# Design review: a minibinder against a Bradyrhizobium GGDEF domain protein

The target is a GGDEF domain-containing protein from an unclassified Bradyrhizobium.

Target sequence, possibly a single domain: MLGSLEAEWSRFQRYYRSVSVLMLDIDHFKSLNDRYGHAVGDEAIKAVAAACLDGKRKSDVVGRFGGEEFAILLPETSLSRARIVAERIRKRVMSAQIAADQIQFGVTVSIGIAEASVSMSGIDALMSAADHALYQAKAEGRNRCIAWTPPPPMNKAAE

Starting binder sequence: MKKLSPRVERVIENLAESFAQNVKELAKDLDLSDEELIEEFFLSIRIQLEMYKWFIRKVEREEQ

Computed backbone of the complex, before any changes:
């Protein structure tokens, strides 16, 4: 079983020269729901989903995985191209004016980005890297895209 | 026998909806006479299932 998982990941990497993942979260979603009700939250989700689907290729995997969490798998997509896609989505969400229950509002998203590397043992490592970058995007002030990069080598300790 | 938490059940419902939509999109260009397209189709499905597993584990960890 374990060998089967590694074999499938290796096979995936052979078919796609590069693969990237975006992890997205709607900024301040709980506050939005708590203050204005679920109808407002539902409209925010719809707006983010529409932004994720705009320009989607047939090979891309777009999914809502939590109440306000989305993930996008981008086959044949380098980190630099994934950054462009993420910024496009972020800007579309930021510029959207959403109406629900007689109020008009805006939302933003935070996005973590990771590209698969040969050192990753499987899709779970890729997902975890993107999730870590998403956490950093939220910690740094939200409404931004952060790309995960491996830590720099520690071989030159003092400097 | 453990019951799934309401949050995990909601995640599974969202994943089922996402899976159905993604598979429908992939299938639009599927040509059963082209082995490379068949391989790409099933490879995508297997990877999606692994992503779903990752999300379920994430939600479970957050509840502990």
């Amino acid at each position: 079983m374990l060998g089967s998982l590694e074999a499938e990941w290796s096979r995936f990497q052979r078919y796609y020269r590069s693969v990237s993942v975006l992890m997205l979260d709607i900024d301040h979603f709980k506050s939005l729901n708590d203050r204005y009700g679920h109808a407002v939250g539902d409209e925010a989700i719809k707006a983010v989903a529409a932004a994720c689907l705009d320009g989607k290729r047939k090979s891309d995997v777009v999914g809502r995985f939590g109440g306000e969490e989305f993930a996008i798998l981008l086959p044949e997509t380098s980190l630099s191209r994934a950054r462009i896609v993420a910024e496009r989505i972020r800007k579309r969400v930021m510029s959207a004016q959403i109406a629900a229950d007689q109020i008009q509002f805006g939302v933003t998203v935070s996005i973590g980005i990771a590209e698969a590397s040969v050192s990753m043992s499987g899709i779970d490592a890729l997902m975890s890297a993107a999730d870590h970058a998403l956490y950093q995007a939220k910690a740094e002030g939200r409404n931004r895209c952060i790309a995960w990069t491996p830590p720099p080598p520690m071989n030159k300790a003092a400097e | 026998m453990k019951k799934l938490s309401p949050r995990v059940e909601r995640v599974i419902e969202n994943l089922a909806e996402s899976f159905a939509q993604n598979v429908k999109e992939l299938a639009k260009d599927l040509d059963l006479s082209d082995e490379e397209l068949i391989e790409e189709f099933f490879l995508s499905i297997r990877i999606q299932l692994e992503m779903y597993k990752w999300f379920i584990r994430k939600v479970e960890r957050e509840e502990q």

All structures and binding effects here are computed estimates that only experiments could confirm.

## Step 1: V11->A + D29->E + E35->D

The binder mutations V11->A + D29->E + E35->D leave predicted binding about the same, so the starting design remains the reference, the best so far. On helix 1, A11 loses valine's contact with target F65. In the loop, E29 keeps the negative charge and the salt bridge to target K58, while position 35 on helix 2 has no steady contact either way.

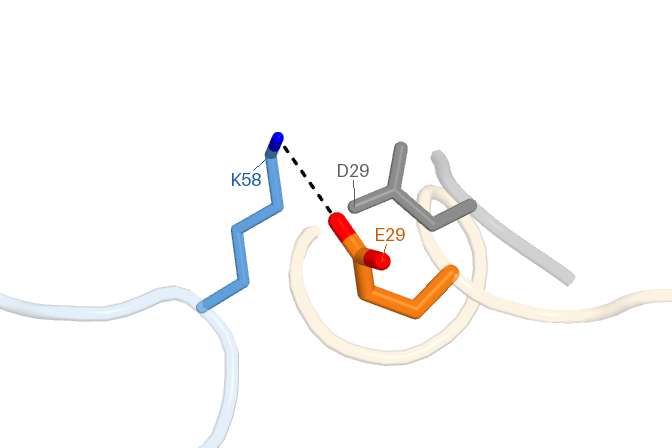
D29->E beside target K58, with the old side chain in gray, the new one in orange and the target in blue. Only one of the repeated predictions is pictured each time, with dashes for its possible hydrogen bonds; the description keeps to bonds found in a majority of the models.

## Step 2: R10->F + S18->D + I47->V

With R10->F + S18->D + I47->V, the design is far less likely to bind, by the model. It cannot be placed reliably, so only the old contacts offer clues. R10 has no steady partner, S18 hydrogen-bonds to the backbone of target R64, and I47 rests on target F12. Burying a charge at 18 or shortening 47 could each be costly.

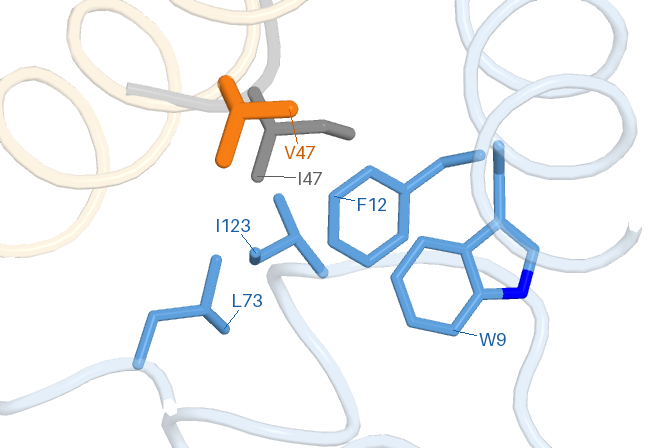
I47->V with target W9, F12, L73 and I123.

## Step 3: Y52->F + F55->L

Y52->F + F55->L is predicted to strengthen binding and becomes the reference. On helix 2, position 52 sheds its hydroxyl and shifts from target F65 to V61. L55 keeps phenylalanine's target partners, M23, F65, A71 and M127, while binder M51 trades target L73 and I123 for A71. A less polar ring and a smaller neighbor may fit this hydrophobic patch better, though their effects are not separated.

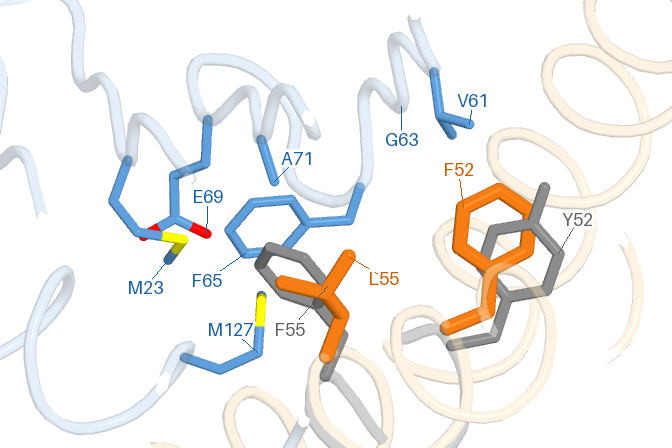
Y52->F + F55->L with target M23, V61, G63, F65, E69, A71 and M127.

## Step 4: E25->G + K28->E

E25->G + K28->E is inferior by the score. Both helix 1 residues lie against target K58 in the reference. E28 gains a salt bridge there, but G25 hardly reaches it, and binder S18 loses its hydrogen bond. The new charge pair apparently cannot offset these changes.

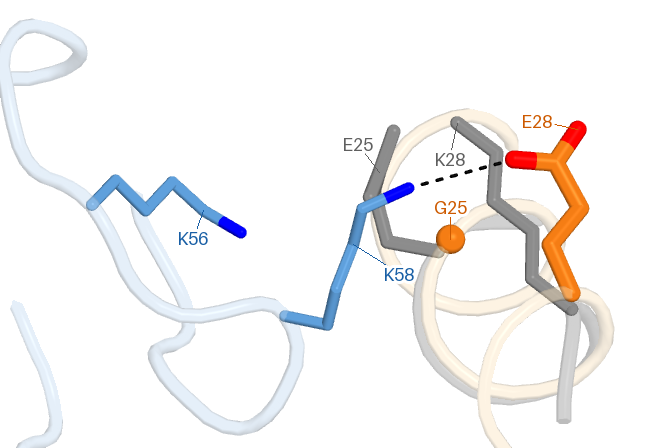
E25->G + K28->E near target K56 and K58.

## Step 5: V11->A + L26->R

The model finds V11->A + L26->R about as likely to bind as the reference, which stays. L26 only grazes target K58 and S59, whereas R26 lies against S59 and hydrogen-bonds to target Y16. A11 gives up most of the contact with target F65. The effects may cancel, or both may be small.

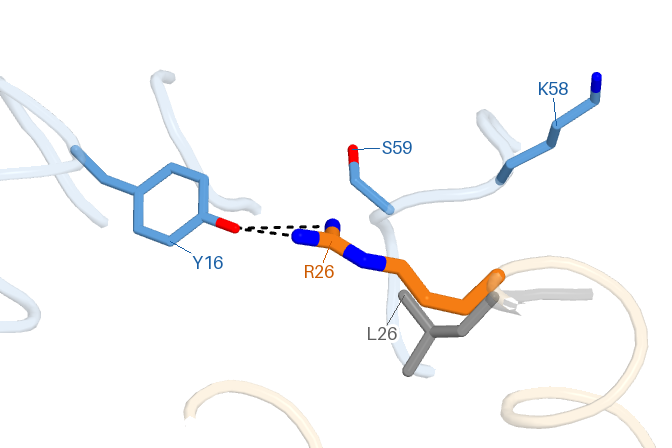
L26->R with target Y16, K58 and S59.

## Step 6: E25->G + S44->W

E25->G + S44->W is roughly level by the score and is not kept. On helix 2, S44 merely brushes target Y16, while W44 covers target V61 and hydrogen-bonds to the backbone of target S59. G25 again withdraws from target K58, and glycine's poor helix propensity may mask a gain from the tryptophan.

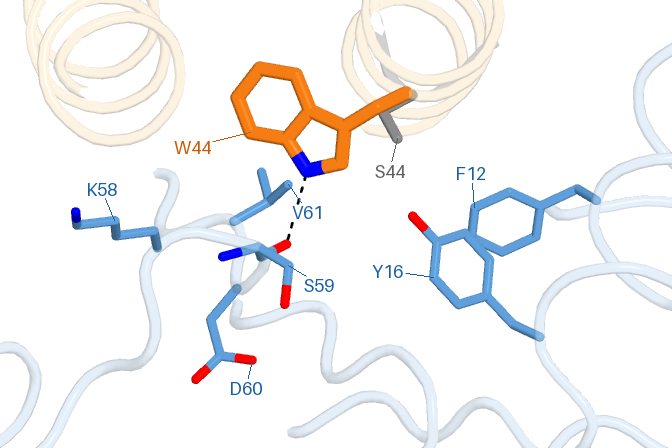
S44->W with target F12, Y16, K58, S59, D60 and V61.

## Step 7: Q48->L + K58->L

Q48->L + K58->L is predicted to weaken binding sharply. Position 48 touches target V61 either way. Binder K58, on helix 2, lies along target M23 and F65 and forms a salt bridge with target D131; leucine retains only F65. The lost charge pair is a plausible cause, but binder S18 also loses its hydrogen bond, and Q48->L may contribute.

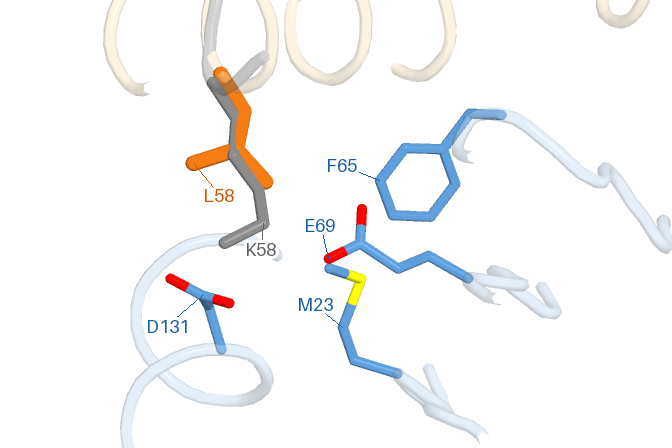
Binder K58->L with target M23, F65, E69 and D131.

## Step 8: N14->Y + E36->F + L43->K

N14->Y + E36->F + L43->K makes the design less likely to bind, by the model. Y14 adds a hydrogen bond to its existing contact with target R64, and F36 loses a faint contact with target Y15. K43 leaves target R11 and F12 for Y15. Replacing hydrophobic packing with a positive charge near an arginine may outweigh the new bond.

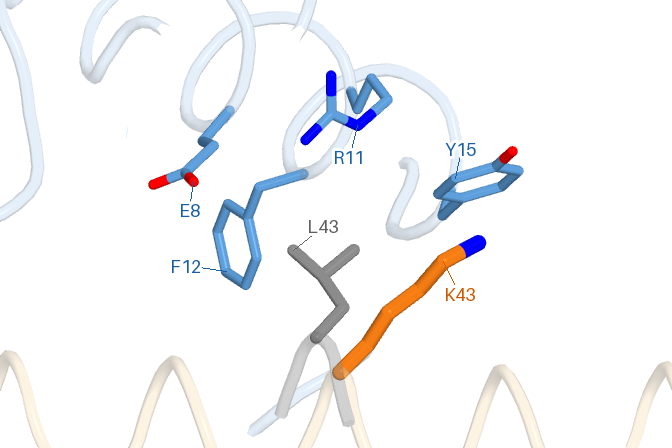
L43->K with target E8, R11, F12 and Y15.

## Step 9: E25->I + I47->A

By the score, E25->I + I47->A is inferior. I25 still meets target K58, but A47 touches only target F12, where isoleucine spans W9 and F12. Binder E50 also loses target L5. This aromatic patch probably needs more hydrophobic bulk than alanine offers.

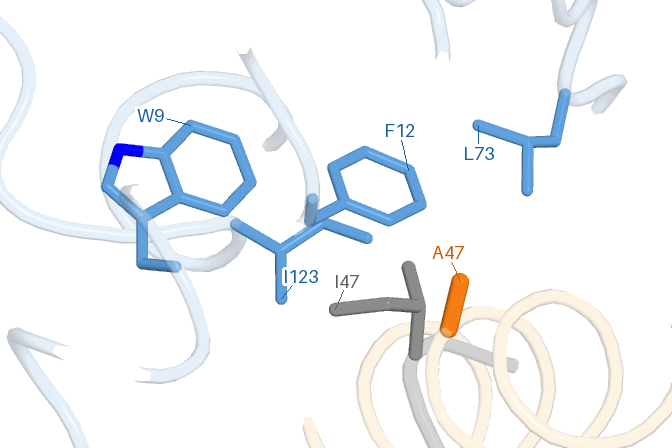
I47->A with target W9, F12, L73 and I123.

## Step 10: E25->L + R46->D + K58->L

Much weaker binding is predicted for E25->L + R46->D + K58->L, and no dependable complex emerges. In the reference, E25 touches target K58, while binder R46 and K58 form salt bridges with target E8 and D131. Neither replacement can make those bridges, and D46 could repel E8, which may explain the size of the drop.

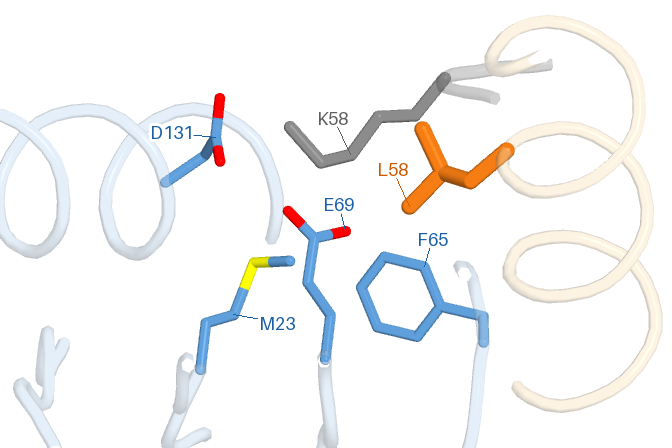
Binder K58->L beside target M23, F65, E69 and D131.

## Step 11: S18->A + E36->D + S44->F

S18->A + E36->D + S44->F is less likely to bind, by the model. Unlike serine, F44 packs broadly, against target F12, Y16, V61, L73 and P75, and D36 loses only a marginal contact. However, A18 cannot hydrogen-bond to the backbone of target R64, and binder N22 loses its bond to the backbone of target V62. Extra packing seems a poor substitute for these polar anchors.

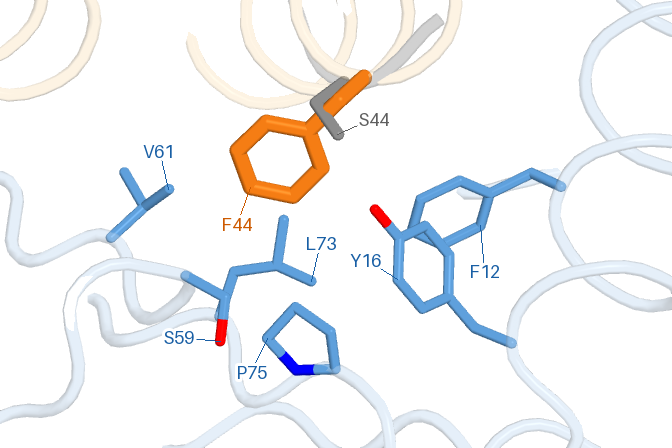
S44->F with target F12, Y16, S59, V61, L73 and P75.

## Step 12: W54->Y + V59->A

W54->Y + V59->A is predicted to weaken binding. Y54 stays against the target helix at D124, M127 and S128, but exchanges packing against D131 for a hydrogen bond. Near the end of helix 2, A59 loses target F65. Both side chains shrink, so reduced surface coverage is a likely cause.

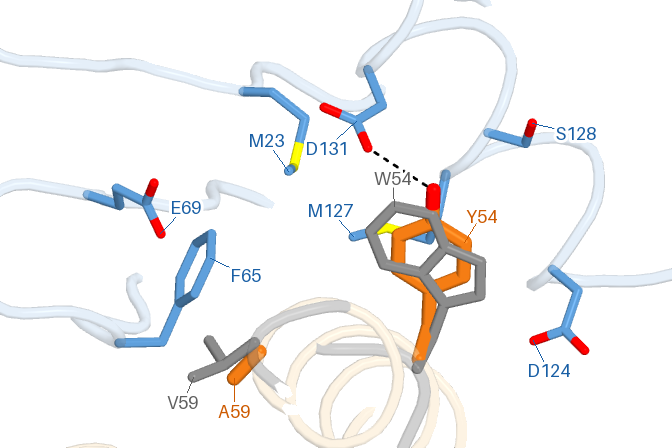
W54->Y + V59->A with target M23, F65, E69, D124, M127, S128 and D131.

## Step 13: L55->F + E62->H

L55->F + E62->H proves inferior by the score. H62 removes a negative charge near target E69, and F55 touches the same target residues as leucine. Binder M51 loses target A71 and binder K58 loses target M23, undoing gains from step 3. The larger ring may displace its neighbors, although other contacts appear and histidine's part is unresolved.

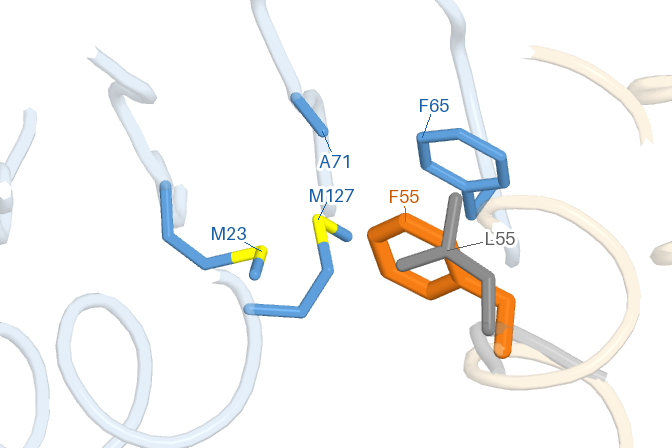
L55->F with target M23, F65, A71 and M127.

## Step 14: L43->A + W54->Y

The model rates L43->A + W54->Y less likely to bind. A43 loses target R11 and scarcely reaches F12, while Y54 repeats its exchange at target D131. Both variants with Y54 fall behind, which suggests a preference for tryptophan, but each also trims another contact residue.

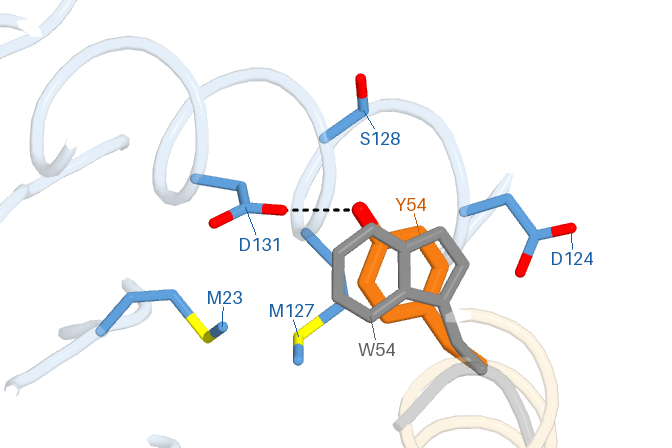
W54->Y with target M23, D124, M127, S128 and D131.

## Step 15: V11->A + L26->R + S44->W

V11->A + L26->R + S44->W is superior by the score and becomes the reference. A11 again loosens its contact with target F65. Replacing marginal contacts, R26 hydrogen-bonds to target Y16, and W44 bonds to the backbone of target S59 and covers V61. Both press against S59. Only W44 distinguishes this design from step 5, so it appears to help in this background, perhaps by holding the target loop together with R26.

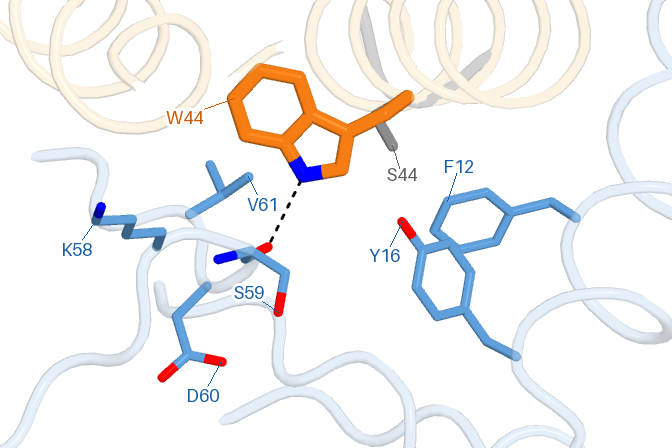
S44->W beside target F12, Y16, K58, S59, D60 and V61.

## Step 16: E25->Q + L37->M + L43->E

Predicted binding is essentially unchanged by E25->Q + L37->M + L43->E, and the reference stays. Positions 25 and 37 make little or no contact before or after. E43 gives up target E8 and F12 for Y15 and a salt bridge with target R11, while binder D29 loses its bridge to target K58. A complementary charge at 43 may compensate for lost packing.

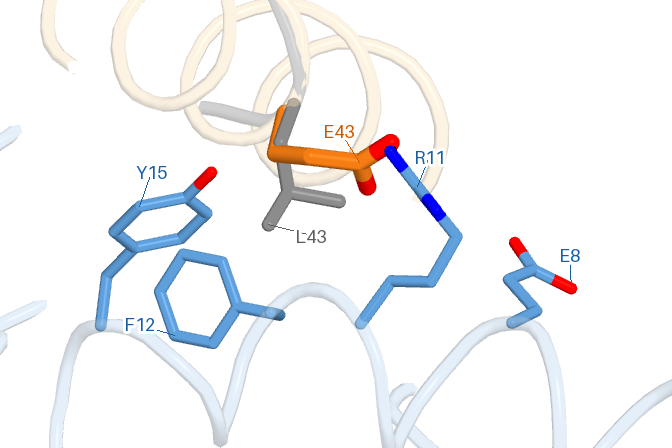
L43->E with target E8, R11, F12 and Y15.

## Step 17: W44->S + F52->Y

W44->S + F52->Y is far inferior by the score. S44 lets go of target S59 and V61, and Y52 keeps target V61 but loses G63. Binder M51 also loses target V61, I72 and I123. The two reversions together seem to loosen the hydrophobic center of the interface.

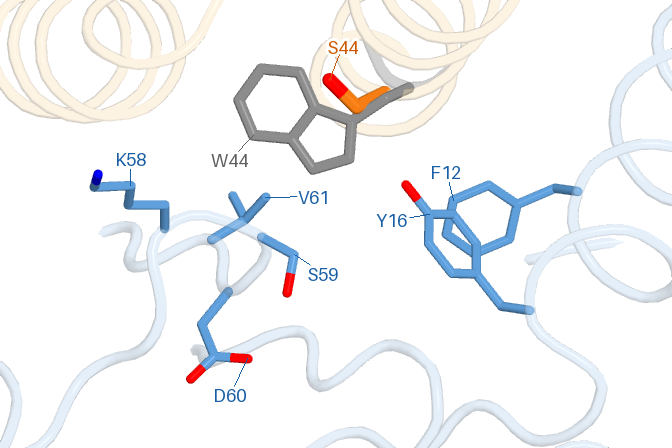
W44->S with target F12, Y16, K58, S59, D60 and V61.

## Final design: V11->A + L26->R + S44->W + Y52->F + F55->L

The best design comes from step 15 and also carries the mutations of step 3. By the model, it is far more likely to bind than the starting design, and its interface is predicted with confidence.

Final sequence: MKKLSPRVERAIENLAESFAQNVKERAKDLDLSDEELIEEFFLWIRIQLEMFKWLIRKVEREEQ

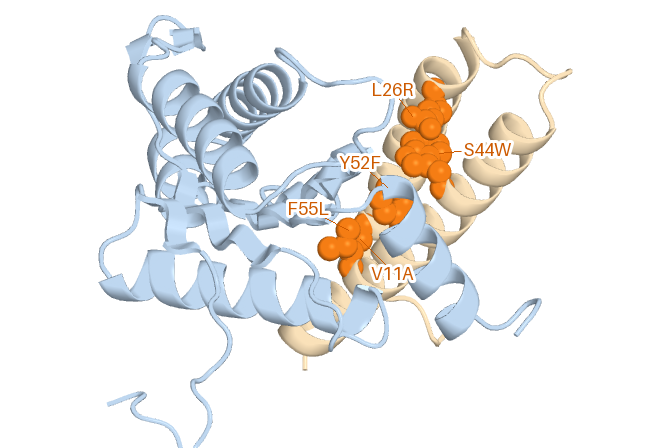
The final complex, with the target pale blue, the binder pale orange and side chains that differ from the start as orange spheres.

## What this target wants from a binder

The predictions favor a hydrophobic center, with binder M51, F52 and L55 over the target surface formed by M23, V61, F65, A71 and M127. Beside it, they favor a large aromatic at binder 54, isoleucine's bulk at 47 against target W9 and F12, and W44 with R26 at target S59. Most of these preferences are inferred from combined mutations.

The favored polar anchors are binder S18 and N22 on the target backbone, and positive charges at binder 46 and 58 facing target E8 and D131. Alanine at binder 11 and glutamate at 29 or 43 appear tolerated.

The predictions argue against designs that remove those anchors, shrink binder 47 or 54, put lysine or alanine at 43, or restore Y52 or F55. An added hydrogen bond or salt bridge does not reliably improve predicted binding when existing contacts are lost along with it.